How can a small helical protein cover a sheet that exposes aromatic rings alongside histidines and charged side chains? It must shield the rings from water while leaving the polar groups suitably partnered. The target here is a VOC domain-containing protein from Xanthomonadales, and the binder is a 68-residue minibinder. All structures and binding outcomes below come from a model, and none is a measurement.

Target sequence: MAVAYPAHTPPGPPPMSLYKPRHITAMAHVRDVAASVAWYEKLGFAMEHRYAPEGEPCWAWLSSGPGGAQLMLTKANPPVDPHSQGVLFYLYYDDVQAAHAQAGAAGFRPGELSYPFYCPKGEFRLTDPDGYCLVCTHAG

Starting binder: SNRAYELMLFFNELAGVLVRAIRDGDATPAEAQAAGARTIRAELGAESPDGKRLVRELPKFMRENFPQ

Co-folded model of the target and the binder:
């Protein structure tokens, strides 16, 4: 019996989920958008959108695939200070040890895997061309 | 001066907004283009030469990034 349908239920306040952001996507300032695109492509990102009114991209939208990580790059002027980046980018992998091995094989110089008490499955770090620290860690 | 950089940054920030709206299904490319044009005119002025130039960039941007 379908009598339980609440067609006559008075409206309540909207769920809290209506006030939550749907996404967060950083726009990182970089000295050379094309060079950074190439660098991030070695980590499994793809440039899915770009803006290049003078031939070289001055903006790019990077994604690691459907449902994956997203990052925007924009050309900085003046160049950013690589020693003063006030953000860490956390990249979550299903297999952080495989990601570490792949980073080494791709020619990066990844930091050593470490196993702090809050991350028993391991994490390592990469530094991008503009000094942004990537903390590569285990998903889940 | 930094005017060229400021205009580039303005368009790059707008590009991110429009791309997100299209990817979320909140706007078609045509709707995003129209909204982008309104935003450029509101921020830079409808008669601004810089505003007119950036409005002309929108169809090029949309064709490259969202063909058809």
């Amino acid at each position: 019996m379908a009598v339980a349908y609440p067609a006559h239920t008075p409206p309540g306040p909207p769920p809290m989920s209506l006030y939550k952001p749907r996404h967060i996507t950083a726009m990182a300032h970089v000295r050379d958008v094309a060079a950074s695109v190439a660098w991030y492509e070695k980590l499994g990102f793809a440039m899915e959108h770009r803006y290049a009114p003078e031939g070289e991209p001055c903006w790019a939208w990077l994604s690691s695939g459907p449902g994956g990580a997203q990052l925007m790059l924009t050309k900085a002027n003046p160049p950013v200070d690589p020693h003063s980046q006030g953000v860490l980018f956390y990249l979550y992998y299903d297999d952080v040890q495989a990601a570490h091995a792949q980073a080494g094989a791709a020619g990066f110089r990844p930091g050593e895997l470490s196993y702090p008490f809050y991350c028993p499955k391991g994490e390592f770090r990469l530094t991008d061309p503009d000094g942004y620290c990537l903390v590569c860690t285990h998903a889940g | 001066s930094n005017r060229a950089y400021e205009l580039m940054l303005f368009f790059n920030e707008l590009a991110g907004v429009l791309v997100r709206a299209i990817r979320d299904g909140d706007a078609t490319p045509a709707e995003a283009q129209a909204a982008g044009a309104r935003t450029i005119r509101a921020e830079l002025g409808a008669e601004s030469p810089d505003g007119k130039r950036l409005v002309r960039e929108l169809p090029k941007f949309m064709r490259e990034n969202f063909p058809q």

Every mutation is in the binder. Each step is compared with the running best, initially this starting design.

Does R20Q damage the interface? In helix 1, R20 hydrogen-bonds to target H23, T25 and Q70 and rests against H23 and W61. No, predicted binding improves greatly, and the mutation is carried forward. Q20 keeps all but the T25 bond, and binder Y5 gains a bond to the backbone of target K75. A shorter, neutral amide may suit this spot near target R22 better than a positive charge.

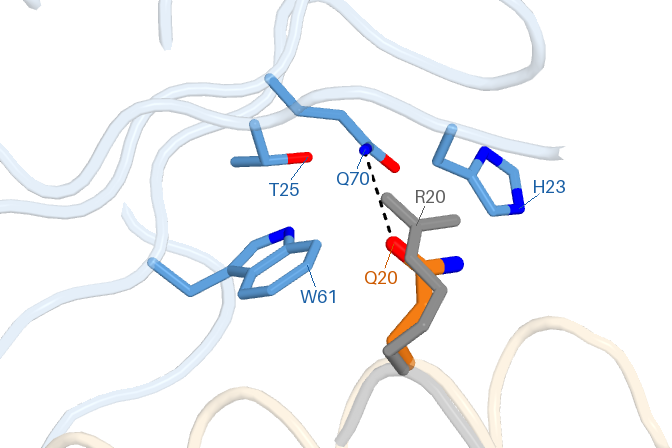
R20Q beside target H23, T25, W61 and Q70, with the old side chain gray, the new one orange and target residues blue. Here and below, any dashes link polar atoms that lie close in one sampled model; only those that persist from model to model count as bonds in the text.

Should we keep or cut E57D, which shortens a helix 3 residue hydrogen-bonded to target Y51? Cut it: predicted binding is far worse. The model cannot place this variant with confidence, so there are no reliable contacts to explain the drop.

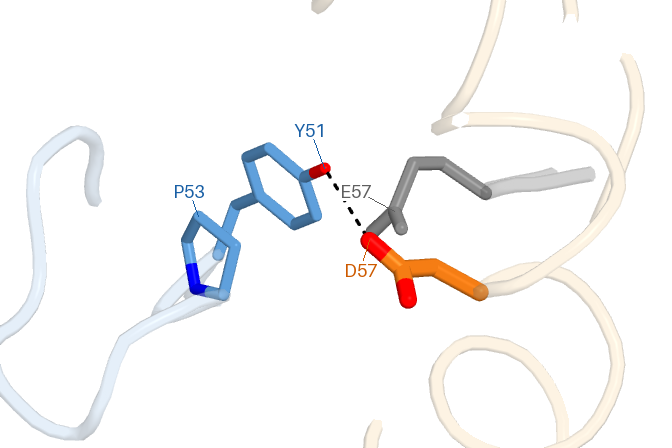
E57D with target Y51 and P53.

Does Q20K+D24E bind more or less tightly? Q20 bonds to target H23 and Q70, while D24 forms a salt bridge with target R22 and bonds to H23. Far less tightly, the model predicts. K20 retains only packing, and E24 only the salt bridge. Losing both bonds to H23 is a plausible cause, though the blame cannot be divided.

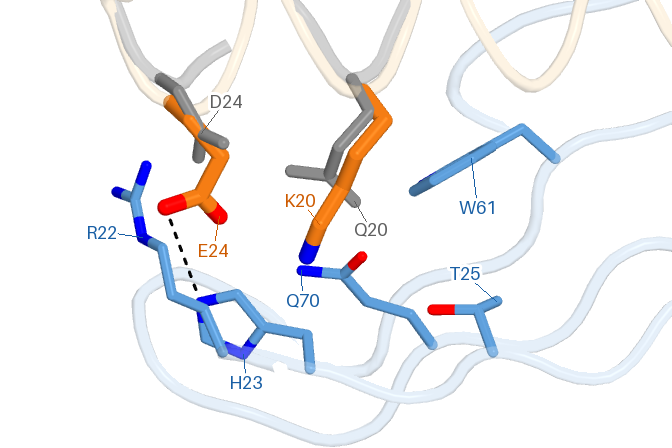
Q20K+D24E near target R22, H23, T25, W61 and Q70.

Does M8Q+N12A hurt? In helix 1, M8 lies against target C58 and K75, and N12 sits on W59, bonding to it, T74 and the C58 backbone. No, binding is predicted to improve, and both mutations join the running best. Q8 still touches C58 and A12 still covers W59. Contacts are lost overall, so they do not explain the gain; alanine's preference for helices might contribute.

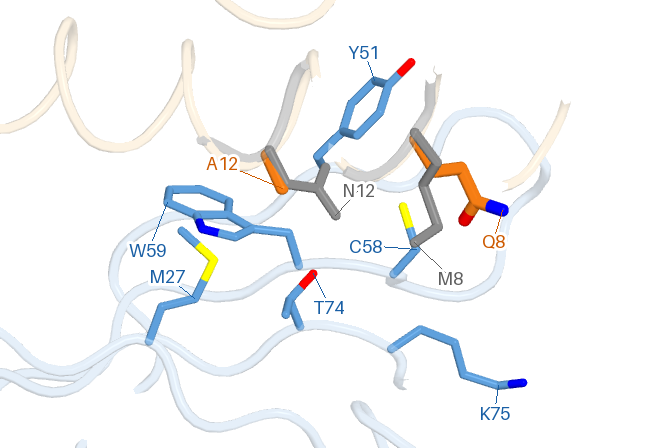
M8Q+N12A with target M27, Y51, C58, W59, T74 and K75.

What is the call on F11M+P59A? F11 leans on target Y51, whereas P59, in helix 3, has no lasting target contact. Keep both, since predicted binding improves. M11 stays on Y51 and A59 stays clear of the target. Binder A12 and E57 regain bonds to target W59 and Y51, while Q20 loses target Q70 and E64 loses target R50. Flexible methionine may fit better, or removing proline may steady the helix.

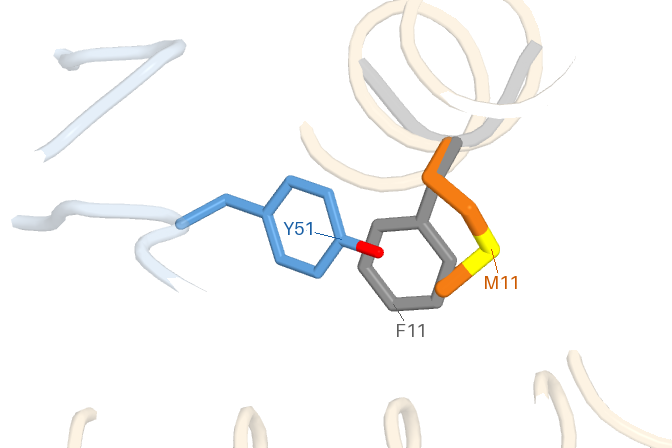
F11M against target Y51.

How does L9N+F66D compare with this running best? L9 grazes target H29 and T74, and F66, in the final loop, rests on target H49. Its predicted binding is far weaker. N9 only brushes T74 and K75, and D66 leaves H49. Uncovering the histidine may be costly, as may placing asparagine in a helix.

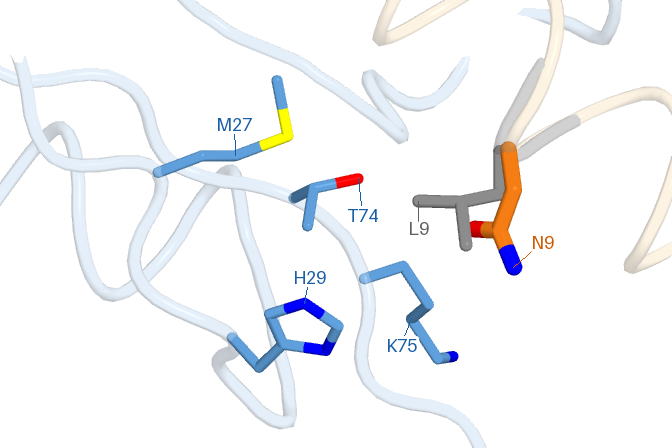
L9N near target M27, H29, T74 and K75.

Is Q20K harmful by itself? Q20 now bonds to target H23 and lies against H23 and W61. Yes, predicted binding suffers. Lysine keeps the packing but loses the bond, and binder D24 lets go of target R22 and H23. Like the earlier arginine, it suggests that positive charge fits poorly here.

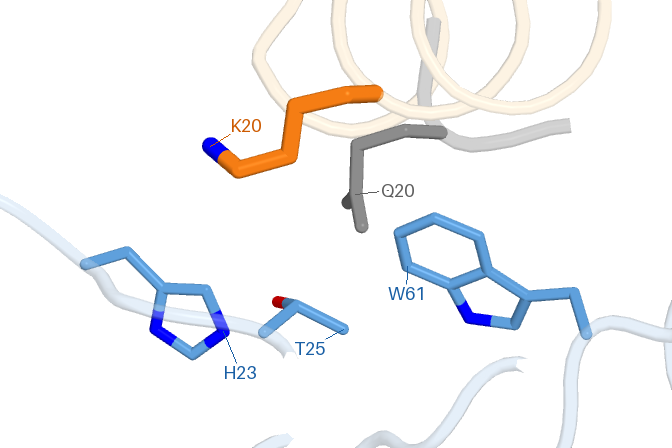
Q20K with target H23, T25 and W61.

Keep or cut E57D on the present background, where E57 again bonds to target Y51? The prediction is indifferent, so E57 stays. D57 trades the bond for packing on target Y51 and P53. The bond appears dispensable here, and the earlier drop seems tied to that background or its uncertain pose.

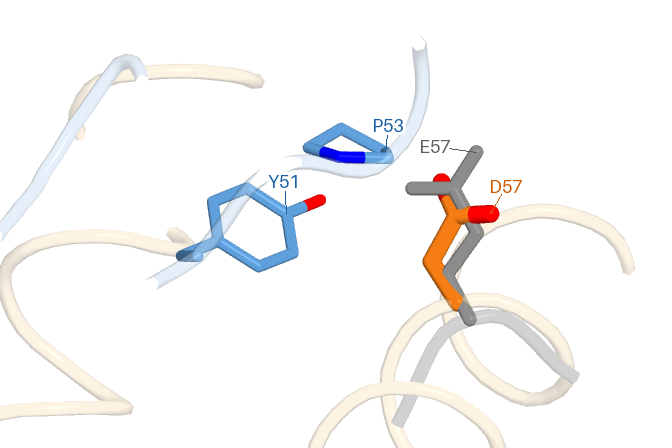
E57D beside target Y51 and P53.

Is D24Q+F61L a tighter or looser binder? D24 engages target R22 and H23, and F61, in helix 3, spans target R50, Y51 and W59. Looser, by prediction. Q24 bonds to H23 but cannot form the salt bridge, and L61 reaches only Y51. Either the missing charge or the missing ring could be responsible.

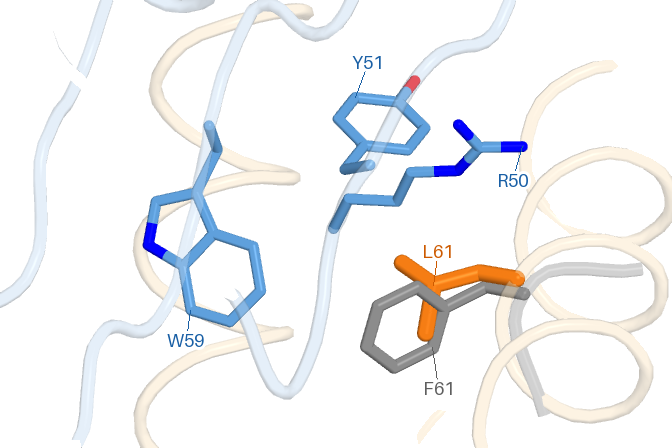
F61L with target R50, Y51 and W59.

Does R41E+E57D weaken the interface? R41, in helix 2, makes no regular target contact, and E57 bonds to target Y51. No, predicted binding holds, and the running best stands. D57 again settles on Y51 and P53, and binder K60 bonds to the backbone of target A52. E41 remains off the interface, which probably explains the tolerated charge reversal.

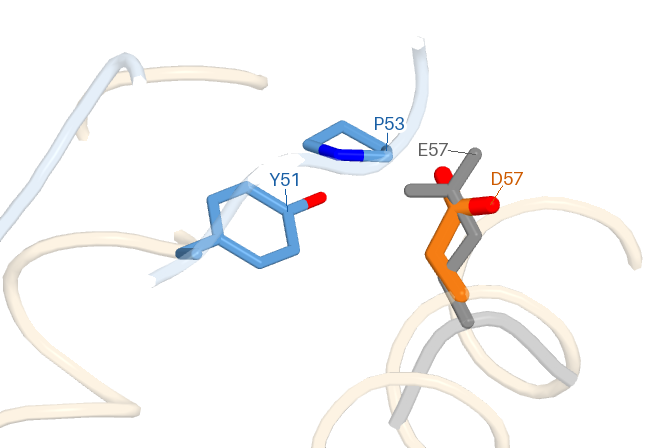
E57D near target Y51 and P53.

Is R23A+D24L worth keeping? Binder R23 pairs with target E48 and lies on W61, while D24 pairs with target R22. No, computed binding worsens. A23 loses its contacts, L24 merely touches target H23, and binder Q20 slips off that histidine. Removing two salt bridges together is the likely cost.

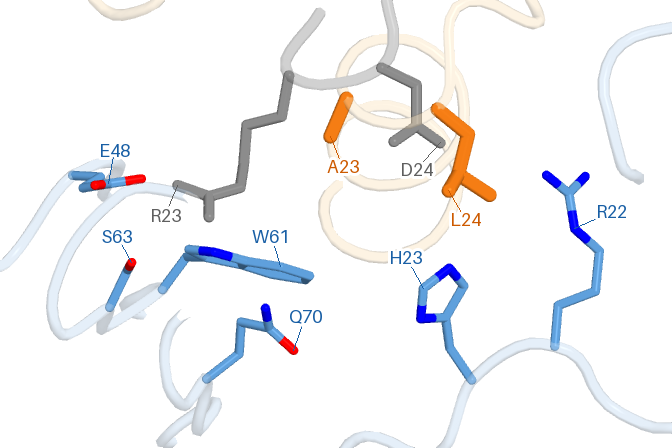
R23A+D24L with target R22, H23, E48, W61, S63 and Q70.

Does A12G+E57R bind more or less strongly? A12 rests on target W59, and E57 bonds to target Y51. The two designs are predicted to bind about equally, so neither mutation is adopted. G12 keeps a backbone bond to W59 without the packing, while R57 touches target P53 and pairs with E54. These contacts, and new ones with target M1 and V3, may offset the losses.

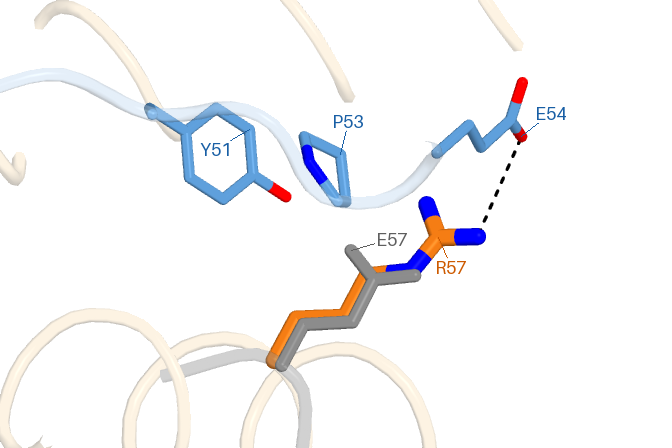
E57R with target Y51, P53 and E54.

Does binding suffer with Y5N+Q20L? Y5, early in helix 1, lies on target A76 and N77 and bonds to the K75 and N77 backbone; Q20 bonds to target H23. Yes, severely, in the prediction. N5 touches only N77, and L20 only H23, with no hydrogen bonds. Both ends of the helix probably lose their hold.

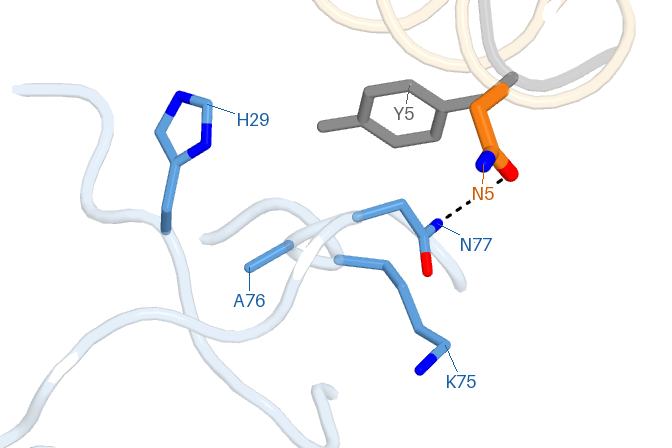
Y5N near target H29, K75, A76 and N77.

Keep or cut N2D, at the start of helix 1, where N2 has no persistent target contact? Predicted binding is flat, so N2 remains. D2 also stays away from the target, which presumably leaves it little influence.

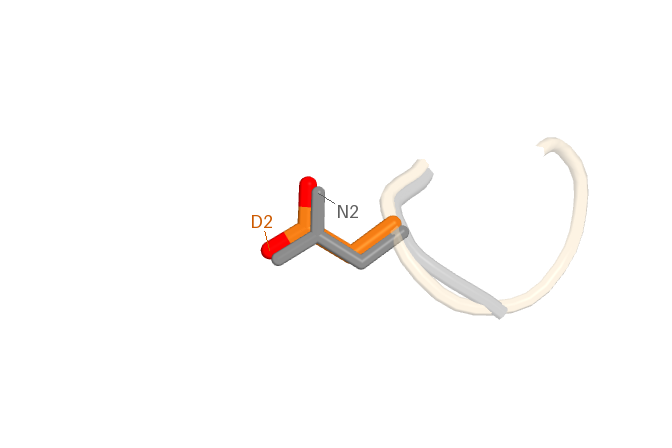
N2D, with no target residue near enough to draw.

Which way does Y5R+D26Y move binding? Y5 holds the target's K75 to N77 stretch, and loop residue D26 pairs with target R22. Sharply down, the model predicts. R5 touches only N77, Y26 scarcely reaches R22, and binder D24 also loses its bridge to R22. Both tyrosine replacements lose the backbone bonds, but neither is tested alone.

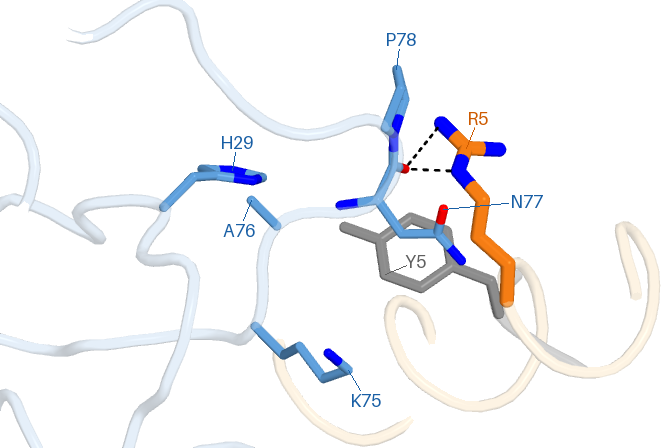
Y5R with target H29, K75, A76, N77 and P78.

Does A12S disturb the spot where A12 meets target W59? No, binding is expected to hold, and alanine stays. Serine preserves the W59 contacts and adds a bond to target T74. That bond may only repay the cost of taking a hydroxyl out of water.

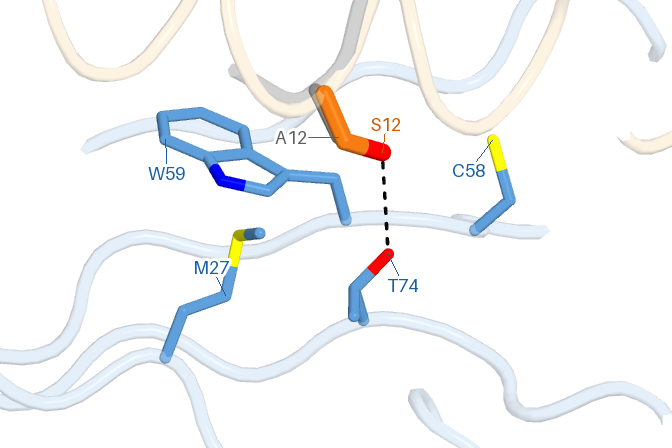
A12S with target M27, C58, W59 and T74.

What is the verdict on F61Y+F66H? F61 covers target R50, Y51 and W59, and F66 covers target H49. Indifferent: computed binding is about the same, and the running best is unchanged. Y61 and H66 touch the same partners, suggesting that a flat ring serves at each position even when more polar.

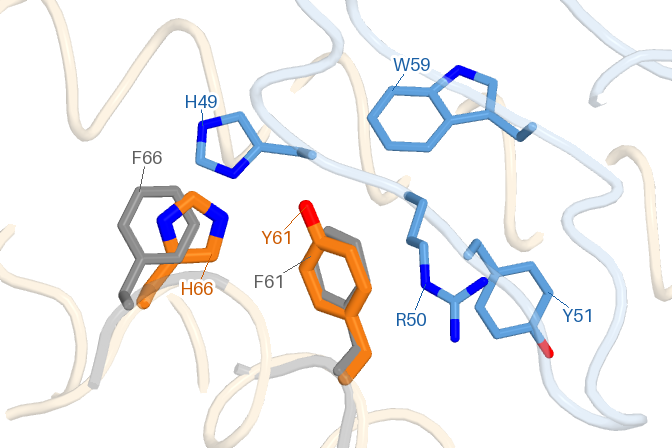
F61Y+F66H against target H49, R50, Y51 and W59.

Does R23W+D26E bind more or less firmly? Binder R23 contacts target E48 and W61, and D26 pairs with target R22. Much less firmly, according to the model. W23 touches target S63 instead. E26 keeps its bridge, but binder D24 loses R22 and Q20 loses its bond to target H23. The bulky tryptophan may disrupt this polar cluster, though E26 could contribute.

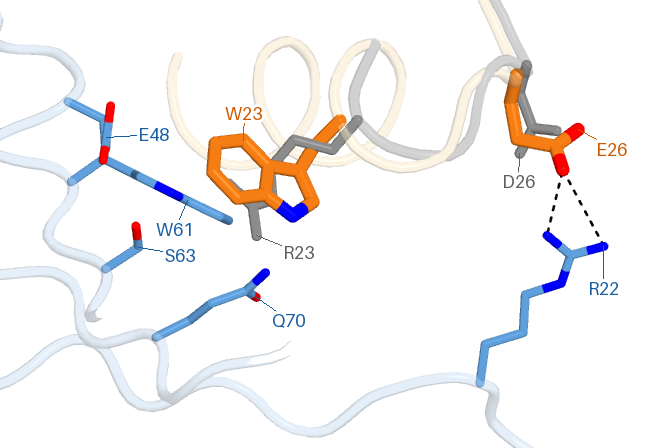
R23W+D26E with target R22, E48, W61, S63 and Q70.

Does A12D+E57G harm the interface? A12 sits on target W59, and E57 bonds to target Y51. Yes, predicted binding falls steeply. D12 keeps the W59 contacts and bonds to target T74, while G57 hardly meets Y51. Burying a charge beside tryptophan could be expensive, and glycine could loosen helix 3.

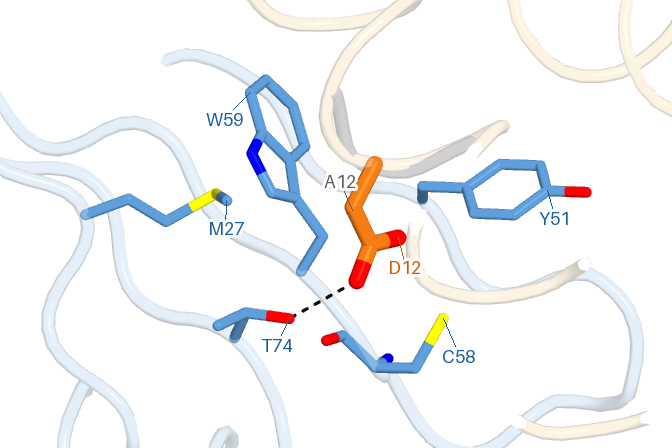
A12D near target M27, Y51, C58, W59 and T74.

The overall best carries M8Q+F11M+N12A+R20Q+P59A. It is predicted to bind far better than the start, and the model is confident in its interface.

Final binder: SNRAYELQLFMAELAGVLVQAIRDGDATPAEAQAAGARTIRAELGAESPDGKRLVRELAKFMRENFPQ

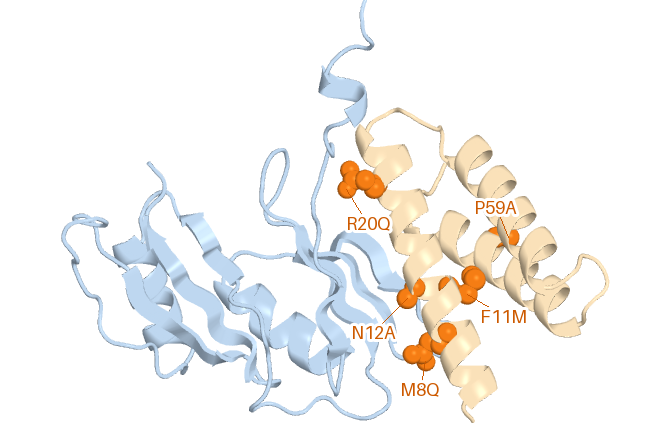
The final complex, with the target pale blue, the binder pale orange and side chains that differ from the start as orange spheres.

What, then, does this target want? The predictions favor nonpolar cover for its aromatic face, from binder M11, A15 and V19, with rings at 61 and 66. Binder position 12, against target W59, suits a small, uncharged residue. At one end of helix 1, tyrosine at 5 holds the target's K75 to N77 stretch. At the other, the predictions favor neutral glutamine at 20 for target H23, arginine at 23 for target E48, and aspartates at 24 and 26 for target R22.

Binder positions 2, 41 and, in the final background, 57 tolerate the charged replacements that preserve or exchange their contacts. The clearest thing to avoid is a positive charge at 20. The predictions also discourage breaking the salt bridges, removing the rings at 5, 61 or 66, and putting aspartate at 12 or glycine at 57, although these warnings rest on paired mutations.